Biochemist: The target is an iron-containing alcohol dehydrogenase from unclassified Leptolyngbya.

Target sequence: MILANAGLGIVHGLASPMGGFLPIPHGVVCGTLMAAAVRANWQAMKAREPGNEAIAKMARLGQRLSKESGKSDAYYCDALVAILEDWTEQLELPRLNKYDIQTSDLNKILDQTQNRNNPIELTRNEIRALVEARL

Starting minibinder: QSVLSKLRKMLLAVLDDTDDDDEEAEEFAEAVEAAIRGGSADPARALEAILSRRGGLSEDDREFWSILASFVSWVFEGVVELVAEERDSDDSD

Computed backbone of the complex, before any changes:
Amino acid sequence: MILANAGLGIVHGLASPMGGFLPIPHGVVCGTLMAAAVRANWQAMKAREPGNEAIAKMARLGQRLSKESGKSDAYYCDALVAILEDWTEQLELPRLNKYDIQTSDLNKILDQTQNRNNPIELTRNEIRALVEARL
Amino acid sequence: QSVLSKLRKMLLAVLDDTDDDDEEAEEFAEAVEAAIRGGSADPARALEAILSRRGGLSEDDREFWSILASFVSWVFEGVVELVAEERDSDDSD
Repeated sequence: MILANAGLGIVHGLASPMGGFLPIPHGVVCGTLMAAAVRANWQAMKAREPGNEAIAKMARLGQRLSKESGKSDAYYCDALVAILEDWTEQLELPRLNKYDIQTSDLNKILDQTQNRNNPIELTRNEIRALVEARL
Repeated sequence: QSVLSKLRKMLLAVLDDTDDDDEEAEEFAEAVEAAIRGGSADPARALEAILSRRGGLSEDDREFWSILASFVSWVFEGVVELVAEERDSDDSD
């Protein structure tokens, strides 16, 4: 599965329950939440698991996408997040509230969200903040 | 259209190796655009096919492009839904 290769299982874990309860296409969820998920994973790893092996993979991707050299892993992870967020904004990917997803839906979504194949186990509050960033 | 043009520019920028002909990047962007118009999209497969033709890819390069293809696929799926909304008013058999 492509999602497992990117280490963003949390996005798939959110897209499944959203598509089951709410009138939102699976691809819209995946597209609009991708950058927010990368940010959430990076911030959680930086704070709680700075030795997480996924950090090096994210940094390498950020280095290649930014086309820079001579910087730290943290710099490249920040660059990765910024680049993906820029893609989200420039493509004008729809926010979740376009599909009538509101804060009141979050508890039901979070109750059914699976955190498989994600490089770090995000807390419920971290997952909530991830989704709220794209309402 | 405008969304497709932006996606195309982003893909070309990601695939640009500065000193090389970016004909492969144009081919990938056209393949992605055509898949969006056809209502069936697999940009990860298209990207892998283009990269396979480059030859000499290391395992590290394969992993990088596989991860990138995953990100592009997710962005692409969001774009497909936007284009589908526009296509409903211009349906062709």

Structural biologist: All the structures and outcomes here are computed predictions, not experimental measurements.

Biochemist: Which direction does predicted binding move with tyrosine in place of the binder's Glu81?

Structural biologist: Nowhere; it stays flat. Glutamate rests against target Pro25 and Val28, and the ring adds Tyr99 without benefit. The parent sequence changes only when a mutant improves on it.

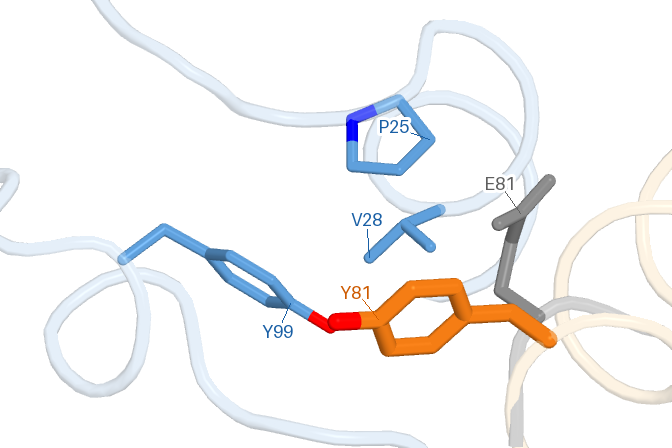
Tyrosine (orange) in place of binder Glu81 (gray), with target Pro25, Val28 and Tyr99 (blue). Throughout, dashed lines are the polar contacts of just the one model drawn; the text counts only contacts that most of the models share.

Biochemist: Does glutamine in place of binder Glu63 strengthen or weaken the modelled association?

Structural biologist: It does neither. A salt bridge to target Lys57 gives way to glancing contact with Lys57 and Arg60, so that bridge seems dispensable.

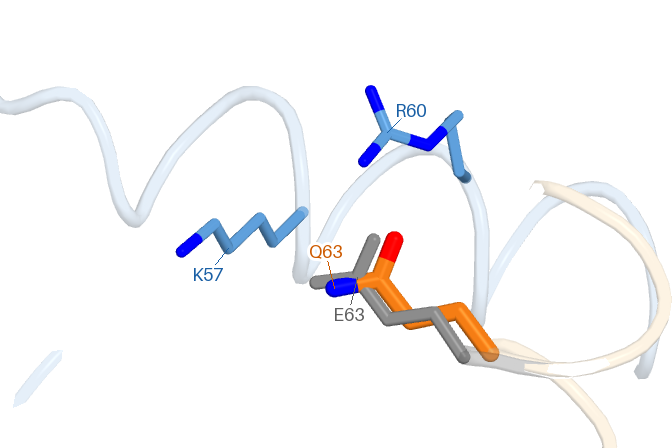
Glutamine in place of binder Glu63, with target Lys57 and Arg60.

Biochemist: What do leucine in place of binder Asp16 and lysine in place of Glu85 do to predicted binding?

Structural biologist: Nothing notable. Position 16 stops brushing target Lys67, and position 85 trades its salt bridge with target Lys98 for a like-charge encounter. Binder Val75 and Leu82 also lose contacts, though a new bridge from binder Asp17 to target Lys67 may compensate.

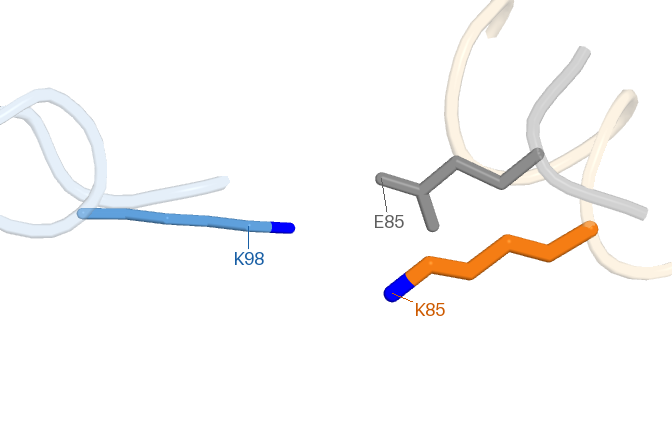
Lysine in place of binder Glu85, with target Lys98 and the old binder overlaid on the new pose.

Biochemist: Does methionine in place of both Ile67 and Glu85 improve the binder, or is it a liability?

Structural biologist: Neither; the prediction is neutral. Position 67 shifts from target Ala6 to Leu61, which binder Phe71 lets go. The bridge to target Lys98 disappears again, suggesting it matters little.

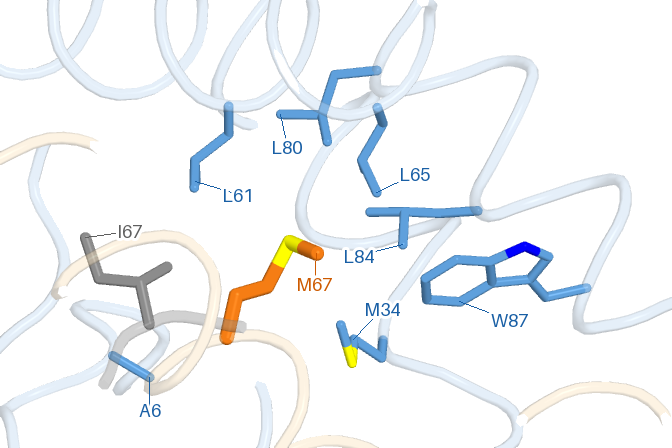
Methionine in place of binder Ile67, with target residues including Ala6 and Leu61.

Biochemist: Would tryptophan in place of binder Glu81 tighten or loosen the modelled grip?

Structural biologist: Neither, likely. Despite its size, it meets the same target residues as glutamate, Pro25 and Val28.

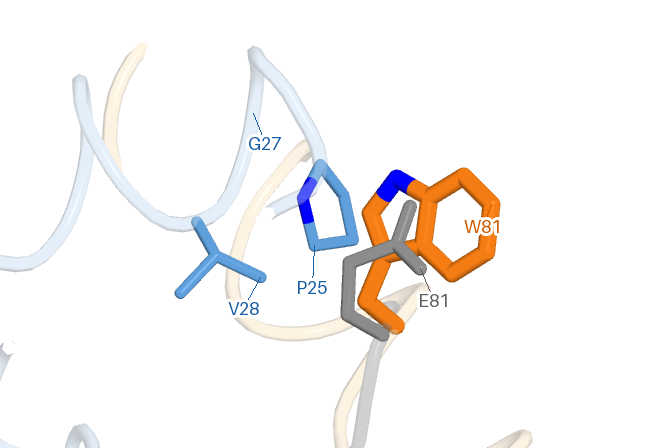
Tryptophan in place of binder Glu81, with target Pro25, Gly27 and Val28.

Biochemist: Which way does predicted binding move with isoleucine in place of binder Met10 and threonine in place of Ser70?

Structural biologist: Upward, and this mutant becomes the parent sequence. Isoleucine keeps methionine's target partners, Trp87, Gln90 and Leu91, while position 70 moves from target Ile2 to Leu3. Binder Val75 loses target Leu91. The more constrained, branched side chains may fit better, but neither mutation can be credited alone.

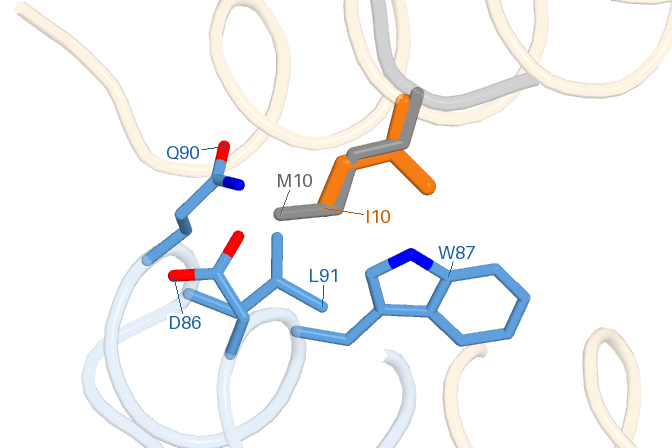
Isoleucine in place of binder Met10, with target Asp86, Trp87, Gln90 and Leu91.

Biochemist: Does leucine in place of binder Gly78 weaken or strengthen the computed association?

Structural biologist: Neither. Glycine only grazes the target, whereas leucine lies against its Val28, Gly31, Thr32, Leu93 and Pro94. Binder Ile10 loses target Gln90, and the added packing brings no net gain.

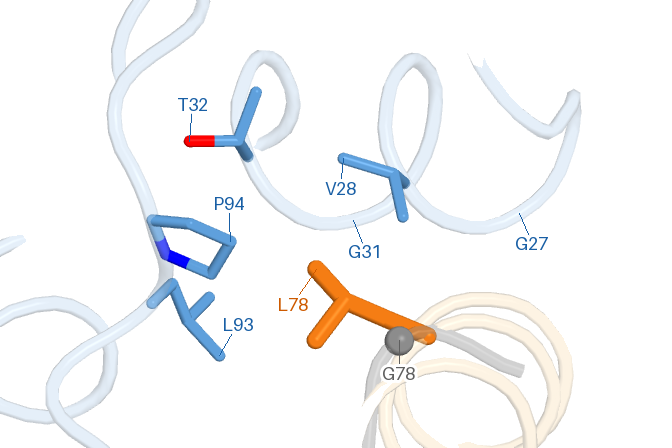
Leucine in place of binder Gly78, with target residues including Val28, Leu93 and Pro94.

Biochemist: What happens with aspartate in place of binder Glu63 and isoleucine in place of Glu81?

Structural biologist: Predicted binding holds steady. The shorter aspartate loses a faint contact with target Lys57, and isoleucine keeps target Pro25 but not Val28. Neither lost contact seems essential here.

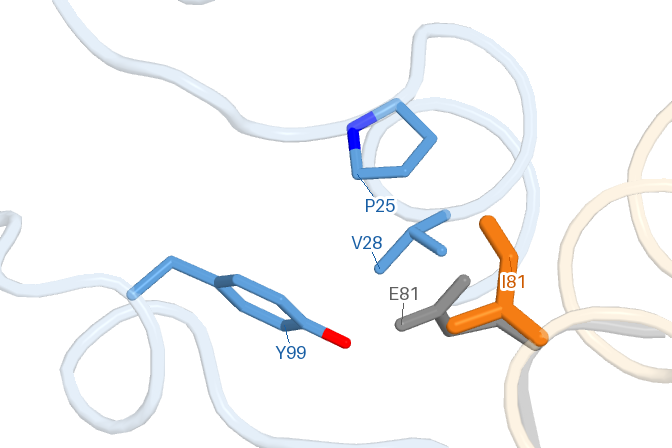
Isoleucine in place of binder Glu81, with target Pro25, Val28 and Tyr99.

Biochemist: Is tryptophan in place of binder Asp60 an improvement or a liability?

Structural biologist: It's predicted to be neutral. Aspartate skims target Arg64, while the ring leans on Arg60 and Arg64. Aromatic rings often suit arginine, but losing the backbone hydrogen bond from binder Asp16 to target Lys67 may offset that.

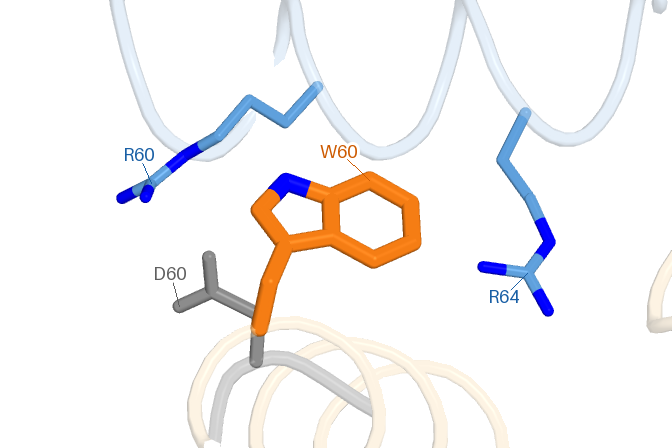
Tryptophan in place of binder Asp60, with target Arg60 and Arg64.

Biochemist: Would lysine in place of binder Val14 tighten or loosen the predicted grip?

Structural biologist: Loosen it greatly. Valine nestles against target Leu65 and Trp87, a greasy patch that probably cannot accommodate a long, charged side chain. The mutant can't be placed reliably, so its contacts are unknown.

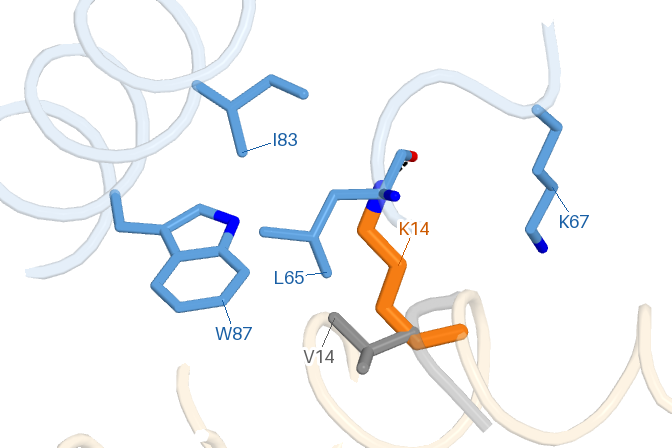
Lysine in place of binder Val14, with target Leu65, Lys67, Ile83 and Trp87.

Biochemist: Where does computed binding go with phenylalanine in place of binder Ile67?

Structural biologist: Sharply upward, so this mutation joins Ile10 and Thr70 in the parent sequence. Isoleucine touches target Leu61; phenylalanine also reaches Met34, Leu65, Leu84 and Trp87. Binder Phe64 loses contacts, but Phe71 exchanges target Leu8 for Trp87, and binder Trp74 gains a backbone hydrogen bond to target Gly31. The broad, rigid ring probably fills this hydrophobic pocket better than isoleucine or the earlier, flexible methionine.

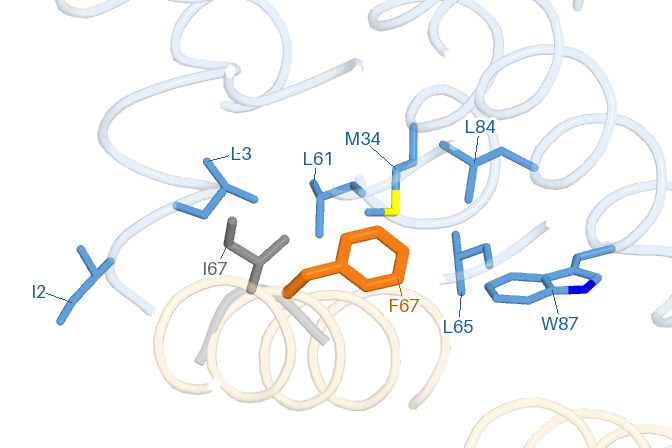
Phenylalanine in place of binder Ile67, with target residues including Met34, Leu61, Leu65, Leu84 and Trp87.

Biochemist: Does isoleucine in place of binder Thr18 strengthen or weaken the predicted association?

Structural biologist: It weakens it. Neither loop residue holds steady contact with the target, so any effect is probably indirect. Nearby, binder Asp16 loses its backbone hydrogen bond to target Lys67.

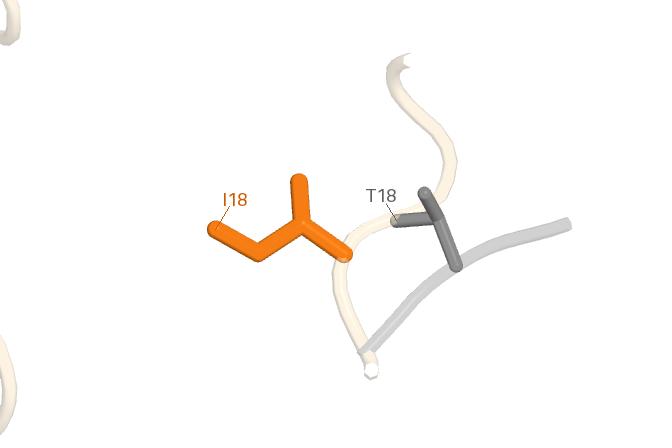
Isoleucine in place of binder Thr18, with no target residue close enough to draw.

Biochemist: What does tyrosine in place of Glu81 do in this parent sequence?

Structural biologist: It greatly weakens predicted binding, though it was neutral earlier. The ring presses on target Pro25, Val28 and Tyr99, which glutamate now only brushes. However, binder Val3 loses target Leu91, and binder Trp74 loses its bond to target Gly31. Perhaps this parent cannot fit the ring without shifting.

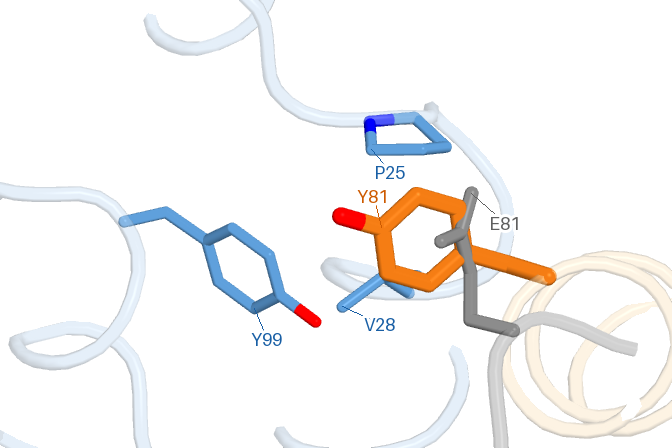
Tyrosine in place of binder Glu81, with target Pro25, Val28 and Tyr99.

Biochemist: Does alanine in place of binder Gly78 help or hurt modelled binding?

Structural biologist: Neither. Glycine grazes target Val28, and the extra methyl adds only light touches on Leu93 and Pro94.

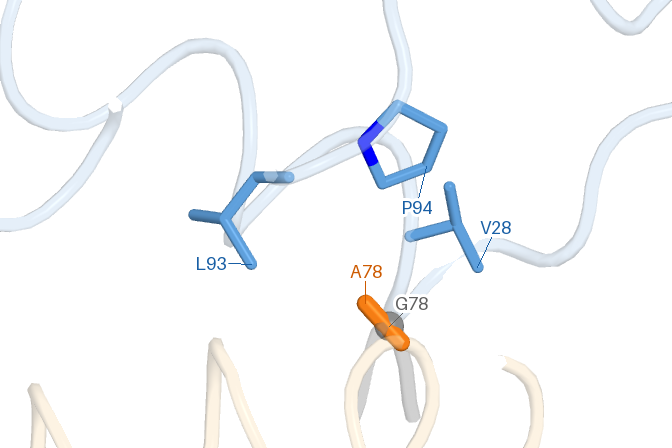
Alanine in place of binder Gly78, with target Val28, Leu93 and Pro94.

Biochemist: Would glutamate in place of binder Asp17, with tyrosine in place of Glu81, tighten or loosen the expected grip?

Structural biologist: Loosen it greatly. Position 17 gives up its salt bridge to target Arg64 and merely skims Lys67. Tyrosine sits as before, while binder Phe67 loses target Leu65 and Trp87. Tyrosine alone already causes a large drop, so the loop mutation's share is unclear.

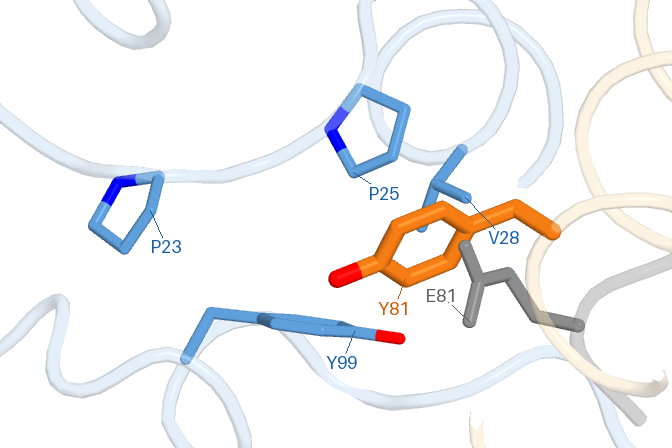
Tyrosine in place of binder Glu81, with target Pro23, Pro25, Val28 and Tyr99.

Biochemist: Which direction does predicted binding move with alanine in place of binder Asp20?

Structural biologist: Steeply downward. Neither residue steadily touches the target, so direct contacts don't explain it. Binder Asp16 loses its bond to target Lys67, and binder Phe67 loses target Leu65 and Trp87, possibly because the loop rearranges.

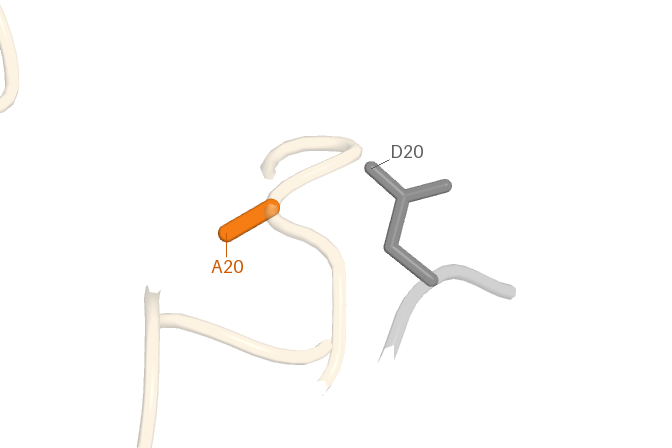
Alanine in place of binder Asp20, with the old binder overlaid on the new pose and no target residue nearby.

Biochemist: Does isoleucine in place of binder Lys6 weaken or strengthen the modelled association?

Structural biologist: It weakens it severely. Lysine forms a hydrogen bond to the backbone of target Gln90 and a salt bridge with Glu92. Isoleucine rests on target Gln90 and Leu91 but can make neither link, which probably explains the drop. Binder Val3, Phe67 and Trp74 also lose interactions.

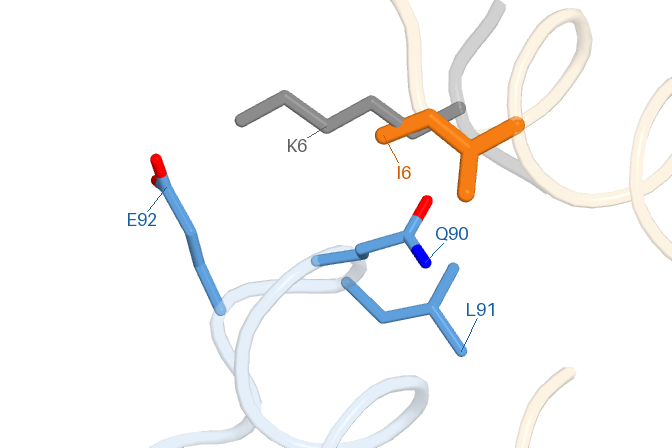
Isoleucine in place of binder Lys6, with target Gln90, Leu91 and Glu92.

Biochemist: Which design comes out best overall?

Structural biologist: The one with isoleucine in place of Met10, phenylalanine in place of Ile67 and threonine in place of Ser70. It is predicted to bind far better than the start, with moderate confidence in its interface.

Final sequence: QSVLSKLRKILLAVLDDTDDDDEEAEEFAEAVEAAIRGGSADPARALEAILSRRGGLSEDDREFWSFLATFVSWVFEGVVELVAEERDSDDSD

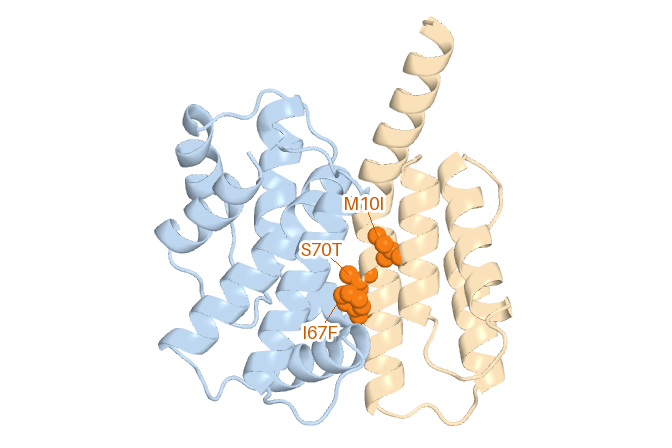
The final complex, with the target pale blue, the binder pale orange and the mutated side chains as orange spheres.

Biochemist: So what does this target want from a binder?

Structural biologist: The predictions favor a hydrophobic core with polar anchors. The clearest gain is an aromatic ring at binder position 67, among target Met34, Leu61, Leu65, Leu84 and Trp87. The binder's branched, nonpolar Ile10 and Val14 also cover that tryptophan, and its Phe71 and Trp74 extend the core, though neither aromatic is varied. At the edges, the predictions favor keeping binder Lys6 for target Gln90 and Glu92, and the binder's acidic loop for target Arg64 and Lys67, including Thr18 and Asp20, which lack steady contacts.

They argue against lysine at binder position 14, isoleucine at 6 and, once Phe67 is present, tyrosine at 81. Extra bulk at 60 or 78 adds contact without any predicted gain.